A tryptophan on a strand near the start of the chain is the landmark of this site, offering a broad ring for a binder to lean against. Nearby lie a valine, a leucine and a methionine, with charged residues around the edges. The target is a response regulator receiver domain protein from Planctomycetes bacterium Pan216, and the binder is a nanobody. Every structure and outcome here is a computed prediction, with nothing measured at the bench.

The target sequence: MSHWILVVDHQPRSRHLLREELERDFHVVAPESGRAARRLLEDMIFDLAIIDMRLPDVNVPEWLDDIGDHTAFFALADEGELVSASHILLDALHYGAERVFEKNVPAHYILDSVRAYFESDCFADRQACRKVPMRFVQKHAACV

The starting nanobody: EVQLVESGGGLVQAGGSLRLSCVASGITISDHLLAWYRQPPGNERDWVATIHKGFTFYADSVKGRFTVSRDNAKNTLYLQMNSLEPEDTATYYCWDAYKDIWGQGTLVTVSS

Here is the predicted structure of the unmutated complex.
């Protein structure tokens, strides 16, 4: 059974490479903007999101806090001007990212990690839960 | 330059049918995620249906009555609406999720 992945990366080249690699095994939706990605998560179900921590149109830490544990996600980061990729990715883990990557890793490393995630007990546990789009989820501050 | 243009709306009696079209220009939509939304008078915009490649998804309120489809040769998205109810009255919009662009909408009024 093929899984659905949302890829959110504002940079066209990295988005294209990741989409191509993942489409070998999975259904991939790769909007060009974070705003469109937020709407997709509100209205549709994805098994995994892969989210660039720096998007020009979305406050990503705030959005990840809203996502909570609703949709599993991997985080991507480049080196920032003032903050290293390592610091950005540690923040993503704090927000509940399942995996984190620097954007300079080859796309096949991300594909292998996605395959491993979908075979994991963590994913199996999420699959046992009822899946609904985010707009139907009662939001709680204590949902950890 | 890049546009989505909806058409096919109008007044129809309950139980009737309409087919909406959304013609894209300035972009090719064949491998994009496309969706229909609707905004009832005085209400928020609600998701109706989505198509991505050969996969379709529907809001519970329209399942079995509405069919979303795409004609890649015409660069056009369709919504076939059957067994229309007064609650289906709304302005219908198409959305290209990849480009985050909307059409201007087409009004559907379903009379009882």
């Amino acid at each position: 059974m093929s899984h659905w992945i949302l890829v959110v990366d504002h940079q066209p080249r990295s988005r294209h490479l990741l989409r191509e690699e993942l489409e070998r095994d999975f259904h991939v939706v790769a909007p060009e903007s974070g705003r469109a990605a937020r709407r997709l998560l509100e209205d549709m179900i994805f098994d995994l999101a892969i989210i660039d921590m720096r998007l020009p149109d979305v406050n990503v830490p705030e959005w990840l806090d809203d996502i909570g544990d609703h949709t599993a996600f991997f985080a991507l980061a480049d080196e920032g001007e003032l903050v290293s990729a390592s610091h950005i990715l540690l923040d993503a883990l704090h927000y509940g990212a399942e995996r984190v990557f620097e954007k300079n890793v080859p796309a096949h490393y991300i594909l292998d990690s996605v395959r491993a995630y979908f075979e994991s007990d963590c994913f199996a546990d999420r699959q046992a839960c009822r899946k609904v789009p985010m707009r139907f989820v009662q939001k709680h501050a204590a949902c950890v | 330059e890049v546009q989505l243009v909806e058409s096919g709306g109008g007044l129809v009696q309950a139980g009737g049918s309409l087919r909406l079209s959304c013609v894209a220009s300035g972009i090719t939509i064949s491998d994009h995620l496309l969706a229909w939304y609707r905004q009832p008078p005085g209400n928020e915009r609600d998701w109706v249906a989505t198509i991505h490649k050969g996969f379709t998804f529907y809001a519970d309120s329209v399942k079995g009555r509405f069919t979303v489809s795409r004609d890649n040769a015409k660069n056009t998205l369709y919504l076939q609406m059957n067994s229309l109810e007064p609650e289906d009255t709304a302005t219908y919009y198409c959305w290209d999720a990849y480009k985050d662009i909307w059409g201007q909408g087409t009004l559907v009024t379903v009379s009882s």

Residues are numbered sequentially along each chain, without an antibody numbering scheme. In the starting model, the binder's CDR1 reaches the target's V29, L40 and M44, while CDR2 gathers around the landmark tryptophan, W4. CDR3 runs along the target's A30–E32 loop and the helix carrying A36 and L40, and framework residues meet the target's R39 and D43.

Each candidate carries mutations to the binder and is compared with the reference, the best design so far.

## Candidate 1: L33W

L33W, in CDR1, gives a predicted gain. The leucine rests against the target's V29, L40 and M44, and tryptophan keeps all three while also reaching W4 and F46. Its larger ring plausibly covers more of this hydrophobic patch. Nearby, the binder's W47 picks up contact with M44 as its T50 loses it. This candidate becomes the reference.

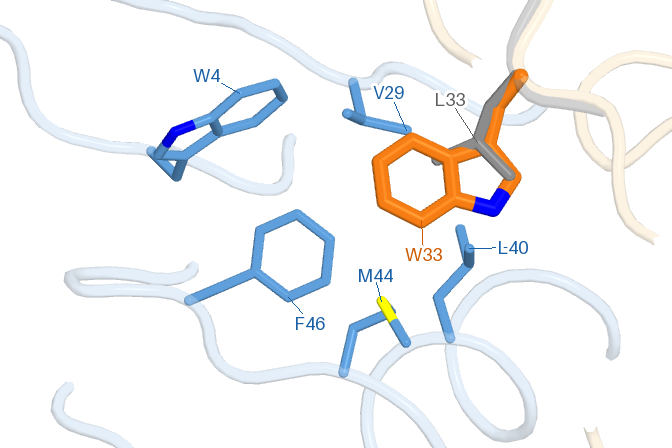
L33W with the target's W4, V29, L40, M44 and F46, showing the old side chain in gray, the new one in orange and the target's residues in blue. Here and below, any dashes link polar atoms that lie close in one sampled model; the description keeps to bonds found in a majority of the models.

## Candidate 2: T50H

T50H, in CDR2, brings a predicted loss. Threonine only grazes the target's M44, whereas histidine settles against it, and the binder's Y98 adds a contact with the target's P31. These additions do not explain the loss. One possibility is crowding, since the binder's bulky W33 also leans on M44. The reference keeps T50.

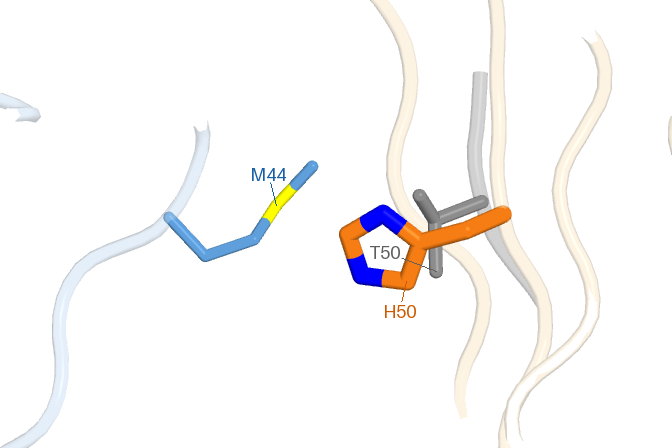
T50H beside the target's M44.

## Candidate 3: Y98Q

With Y98Q, in CDR3, the result is a predicted gain. In the reference, tyrosine hydrogen-bonds to the target's R19 and lies against R19 and V29. Glutamine gives these up, instead hydrogen-bonding to the backbone of A30 and resting on E32. The backbone-to-backbone hydrogen bond with E32 survives.

A slim, flexible amide may suit the exposed backbone of this loop better than an aromatic ring does. The reference now carries L33W/Y98Q.

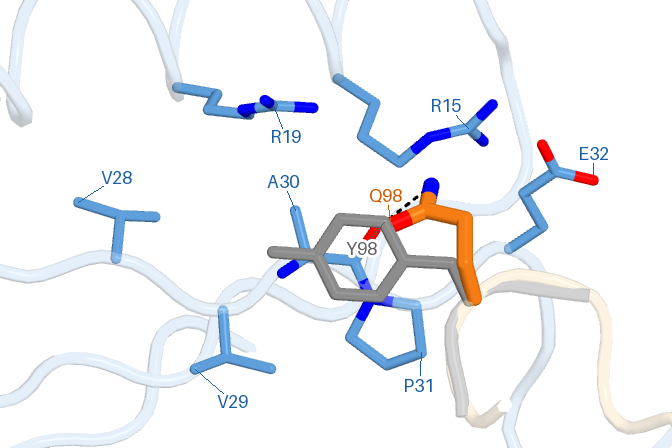
Y98Q with the target's R19 and the stretch from V28 to E32.

## Candidate 4: H52V

H52V, in CDR2, produces a large predicted loss. Histidine touches both W4 and V29 of the target, while the shorter valine reaches only W4. Valine also lacks the ring nitrogens that let histidine hydrogen-bond to the backbone of the target's V28 in the starting model. Reach, flat shape and polarity may all matter beside this strand, and H52 stays.

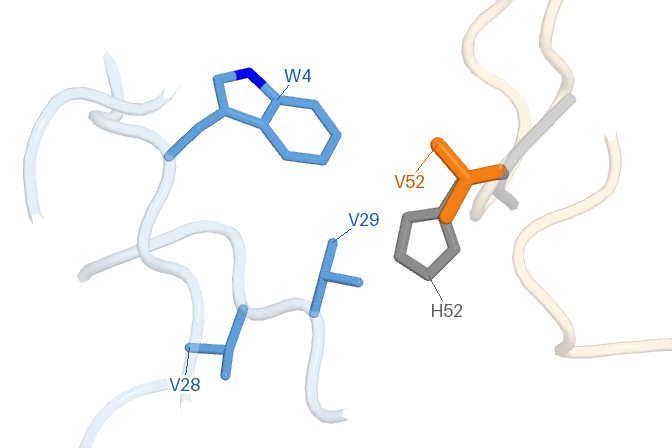
H52V with the target's W4, V28 and V29.

## Candidate 5: W33L/T50H

The pair W33L/T50H yields a predicted gain. Back as leucine, position 33 lets go of the target's W4 but holds V29, L40 and M44. Histidine at 50 lies against M44, where threonine has no lasting contact, and the binder's W47 and F57 both lose touch with that methionine.

T50H is a predicted loss beside W33, yet here it belongs to a gain. Perhaps the smaller leucine leaves histidine room to fit. Neither mutation is tested alone on this reference, however, and position 98 has also changed since candidate 2, so the credit belongs to the pair. Both carry forward, making the reference T50H/Y98Q relative to the start.

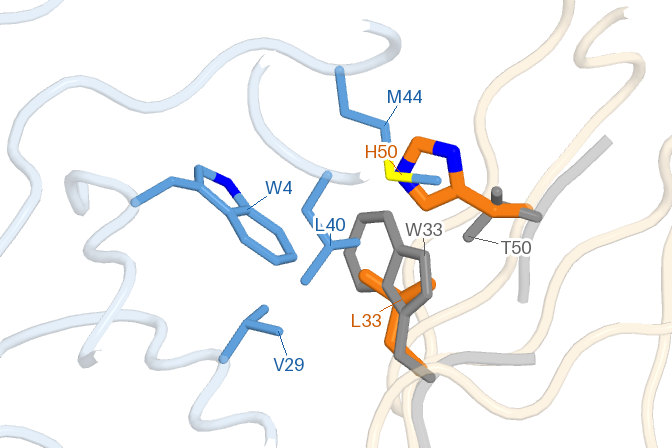
W33L/T50H with the target's W4, V29, L40 and M44.

## Candidate 6: A97Q

A large predicted loss follows A97Q, in CDR3. Alanine sets its methyl group against the target's L40, but with glutamine the complex has no reliable modelled arrangement, so there are no new contacts to read. A longer, polar side chain may simply not fit against this hydrophobic part of the helix. The reference keeps A97.

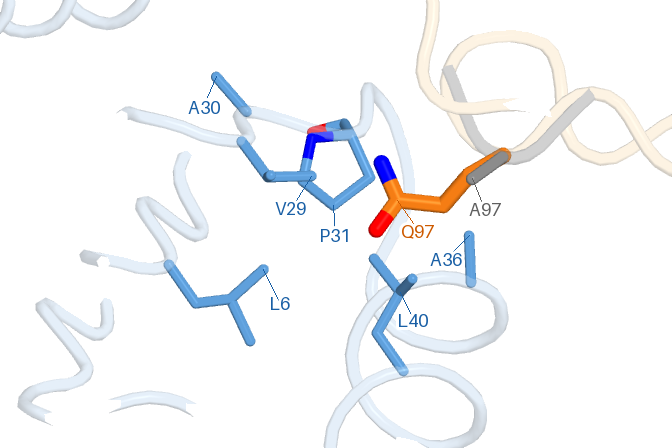
A97Q laid onto the reference's pose, with the target's L6, V29, A30, P31, A36 and L40.

## Candidate 7: H50D/H52I

H50D/H52I, both in CDR2, comes out as a large predicted loss. In the reference, H50 covers the target's M44, while H52 touches W4 and V29 and hydrogen-bonds to the backbone of V28. With both replaced, the nanobody cannot be placed with confidence.

Aspartate would bring a charge up to a methionine, and isoleucine, like valine earlier, cannot make a side-chain hydrogen bond. Either could hurt, and this candidate does not separate them. Both histidines remain.

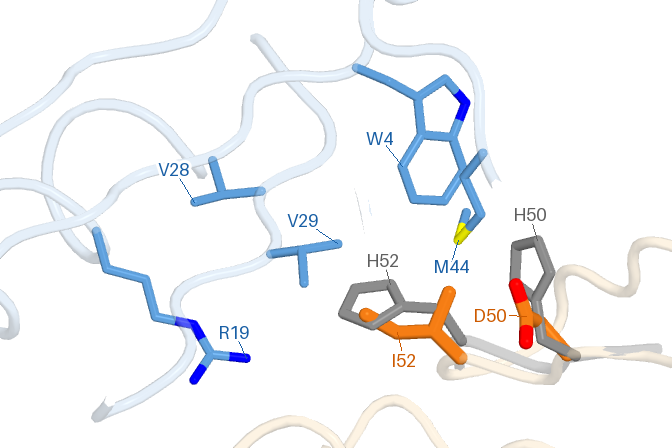
H50D/H52I with the target's W4, R19, V28, V29 and M44.

## Candidate 8: D100E

For D100E, in CDR3, the outcome is a large predicted loss. Aspartate and glutamate both rest on the target's A36, so the contacts leave this unexplained. The negative charge is preserved, but one extra methylene moves it farther from the backbone. That may suit the CDR3 loop, or the target's nearby R35, less well. D100 is retained.

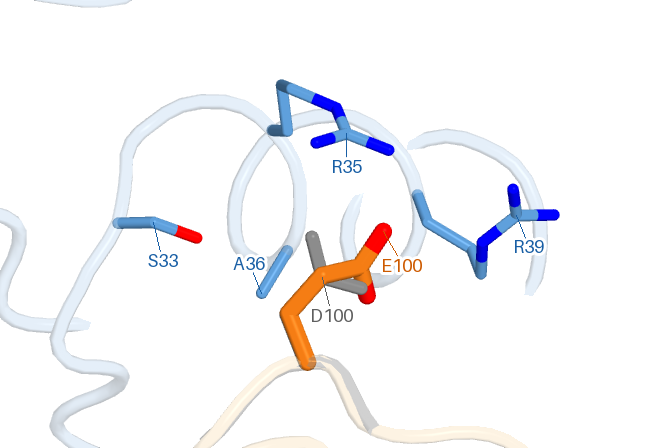
D100E with the target's S33, R35, A36 and R39.

## Candidate 9: F55L

F55L, in CDR2, leaves the prediction essentially unchanged. Leucine lies against the target's W4 and H27 just as phenylalanine does. An aromatic ring therefore seems optional here, provided a hydrophobic side chain covers the same two residues. The reference keeps F55.

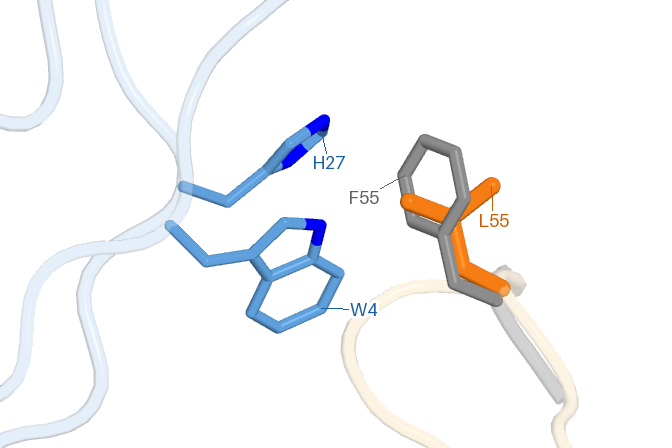
F55L with the target's W4 and H27.

## Candidate 10: L33I

L33I results in a large predicted loss. Leucine spans the target's V29, L40 and M44, but isoleucine holds only V29. Elsewhere, the binder's Q98 stops resting against the target's E32.

The two side chains have the same atoms, but isoleucine branches right beside the backbone. Leucine and tryptophan both branch one carbon farther out, and both reach L40 and M44, which suggests that shape matters as much as hydrophobicity here. L33 stays.

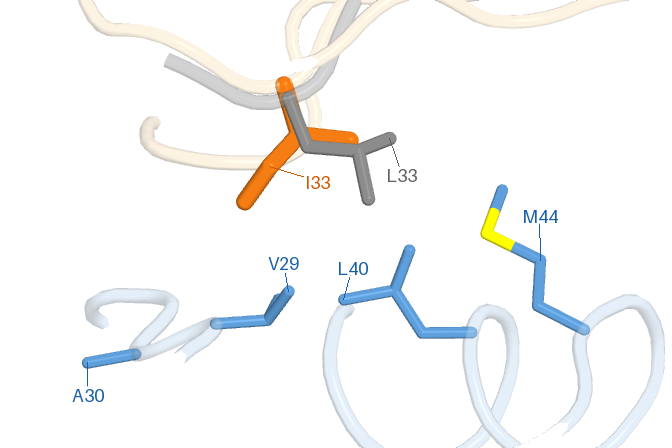
L33I with the target's V29, A30, L40 and M44.

## Candidate 11: D31E

D31E, in CDR1, registers as neither a predicted gain nor a loss. Although D31 makes a backbone hydrogen bond to the target's R19 in the starting model, it has no persistent target contact in the reference. Glutamate finds none either, so the added length appears to buy nothing. The reference is unchanged.

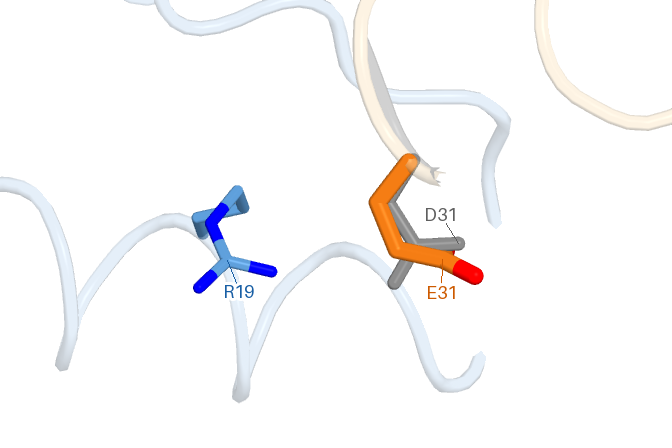
D31E near the target's R19.

## Candidate 12: F55W

With F55W, the prediction holds about level. Tryptophan meets the same target residues as phenylalanine, W4 and H27, and its larger ring finds no further partner. Together with F55L, this suggests a position that accepts hydrophobic side chains of quite different sizes without rewarding bulk. F55 remains.

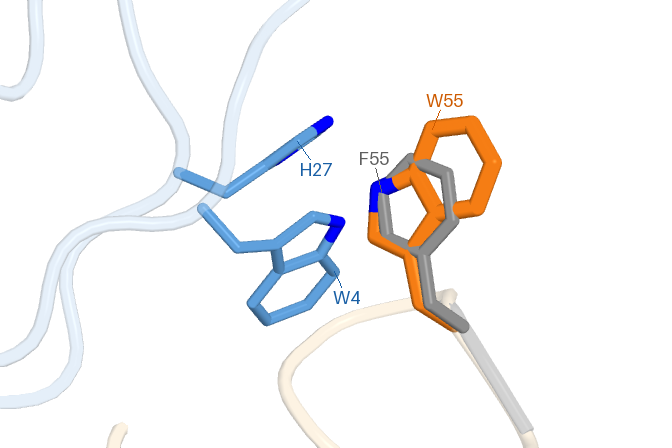
F55W with the target's W4 and H27.

## Candidate 13: A97K

A97K leads to a large predicted loss. In place of alanine's compact contact with the target's L40, there is no dependable model of the bound pair. Lysine is long and charged, and would probably struggle to find either space or a partner for its charge here. As with glutamine, size and polarity could each be responsible. Alanine is kept.

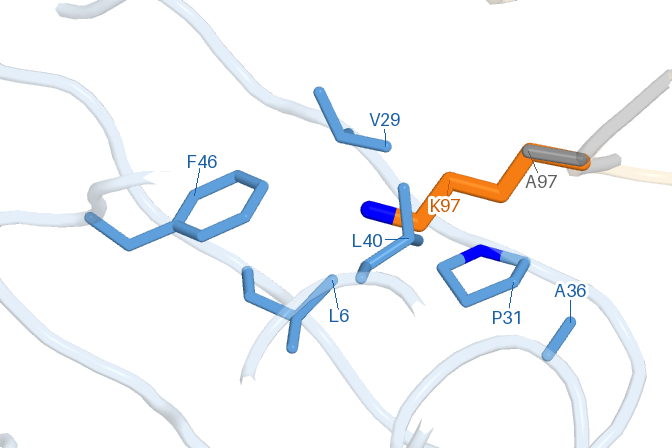
A97K laid onto the reference's pose, with the target's L6, V29, P31, A36, L40 and F46.

## Candidate 14: D100N

The mutation D100N gives a large predicted loss. Aspartate sits against the target's A36, while the asparagine version cannot be confidently positioned on the target at all.

Asparagine keeps the size and drops the charge, whereas glutamate keeps the charge and adds length. Since both fare badly, the position seems to need a carboxylate on a short side chain. The target's R35 may be involved, though the salt bridge it forms with D100 in the starting model is not a steady feature of the reference. D100 stays.

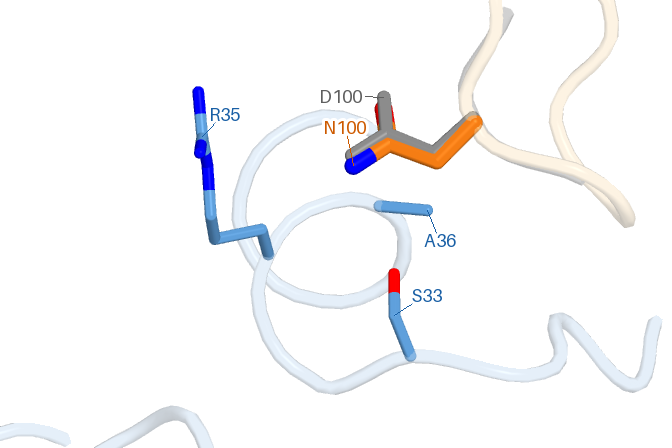
D100N laid onto the reference's pose, with the target's S33, R35 and A36.

## Candidate 15: D31Q/A97I

Combining mutations in CDR1 and CDR3, D31Q/A97I shows a large predicted loss. In the reference, D31 has no lasting hold on the target and A97 touches its L40. The double mutant offers no trustworthy arrangement to compare with that.

Earlier results make position 97 the likelier cause, with even a hydrophobic side chain perhaps too big, but this pair alone cannot establish it. Neither mutation is adopted.

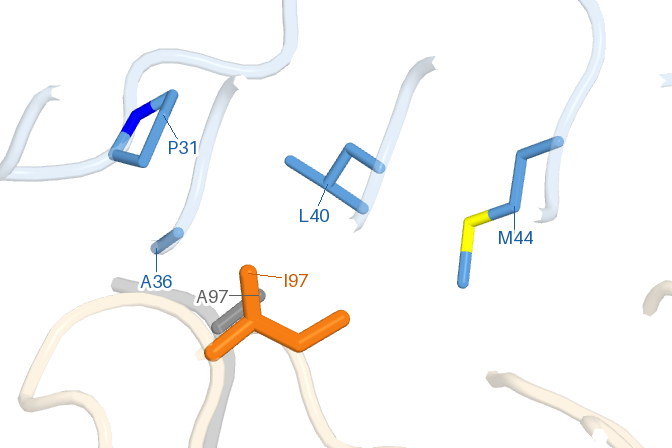
A97I with the target's P31, A36, L40 and M44.

## Candidate 16: D31Q

On its own, D31Q is predicted to be roughly neutral. Neither aspartate nor glutamine engages the target consistently, and removing the charge has no evident cost.

This points to A97I as the source of the previous loss. Polar, charged and hydrophobic replacements for A97 all accompany large predicted losses, so lack of room is the simplest shared explanation. The reference keeps D31.

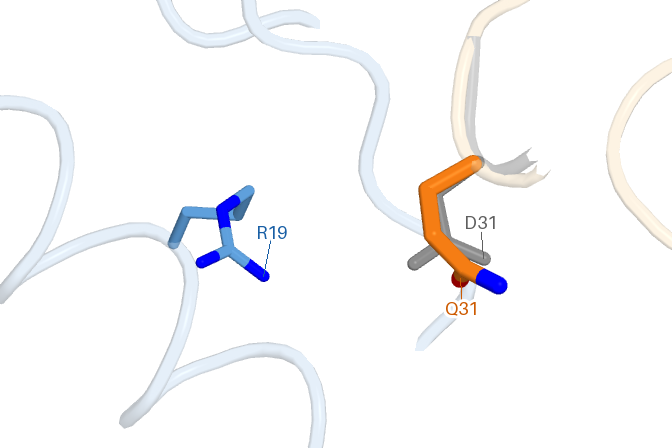
D31Q near the target's R19.

## Candidate 17: F57L

F57L, in CDR2, amounts to a large predicted loss. Phenylalanine lies against the target's W4, and leucine keeps no regular contact with the target. The same swap is tolerated at position 55, where leucine still reaches W4. At 57, the ring's longer reach and flat face appear necessary, and F57 is retained.

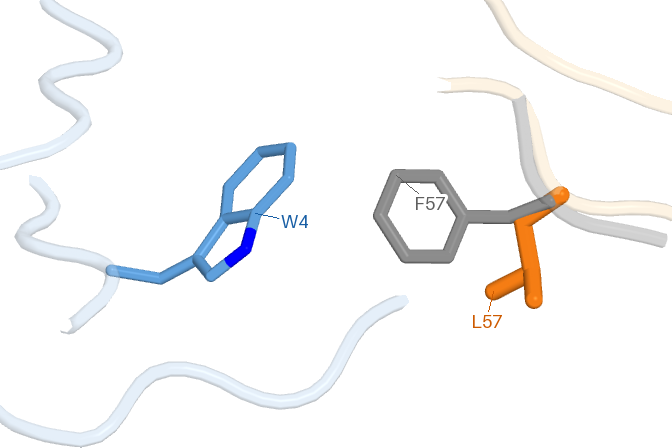
F57L beside the target's W4.

## What this target wants

The best design overall is candidate 5, which differs from the start by T50H/Y98Q. It represents a large predicted gain over the starting nanobody, and its interface is modelled with confidence.

Its sequence: EVQLVESGGGLVQAGGSLRLSCVASGITISDHLLAWYRQPPGNERDWVAHIHKGFTFYADSVKGRFTVSRDNAKNTLYLQMNSLEPEDTATYYCWDAQKDIWGQGTLVTVSS

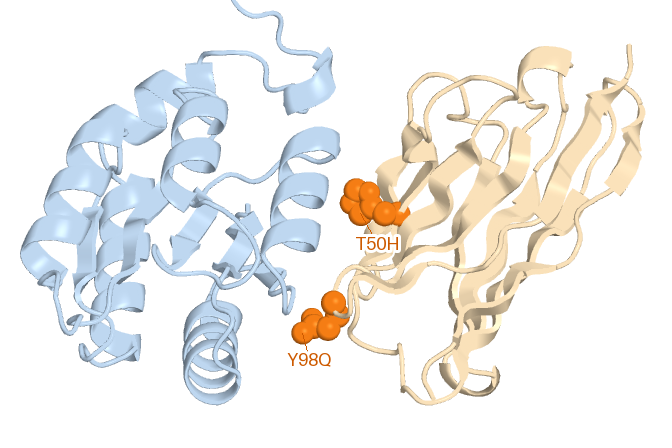
The whole final complex, with the target in pale blue, the binder in pale orange and the side chains that differ from the start as orange spheres.

The predictions favor a close fit over the target's hydrophobic patch. The binder's L33 spans V29, L40 and M44, paired with H50 on M44. Tryptophan at 33 also helps, though only seen to do so alongside T50. Around the target's W4, the preference is for histidine at 52, which also hydrogen-bonds to the V28 backbone, and phenylalanine at 57. Position 55 accepts leucine, phenylalanine or tryptophan, while 31 makes little difference as aspartate, glutamate or glutamine.

In CDR3, the predictions favor a tiny alanine at 97 against the target's L40, glutamine at 98 along its A30–E32 loop, and aspartate at 100 beside its A36. The final model also has salt bridges from the binder's K53 and K99 to the target's E23 and E32, respectively. The binder's W95 lies on the A36–L40 helix, and its framework residues Y37, W47 and W102 between them cover R39, D43 and R135. These supporting positions are never mutated, so their preferences remain untested.

The changes to avoid, by these predictions, are extra bulk at 97, a branch next to the backbone at 33, aliphatic replacements for the rings at 52 and 57, and a longer or uncharged side chain at 100. Even swaps that look conservative can carry a large predicted loss at this site.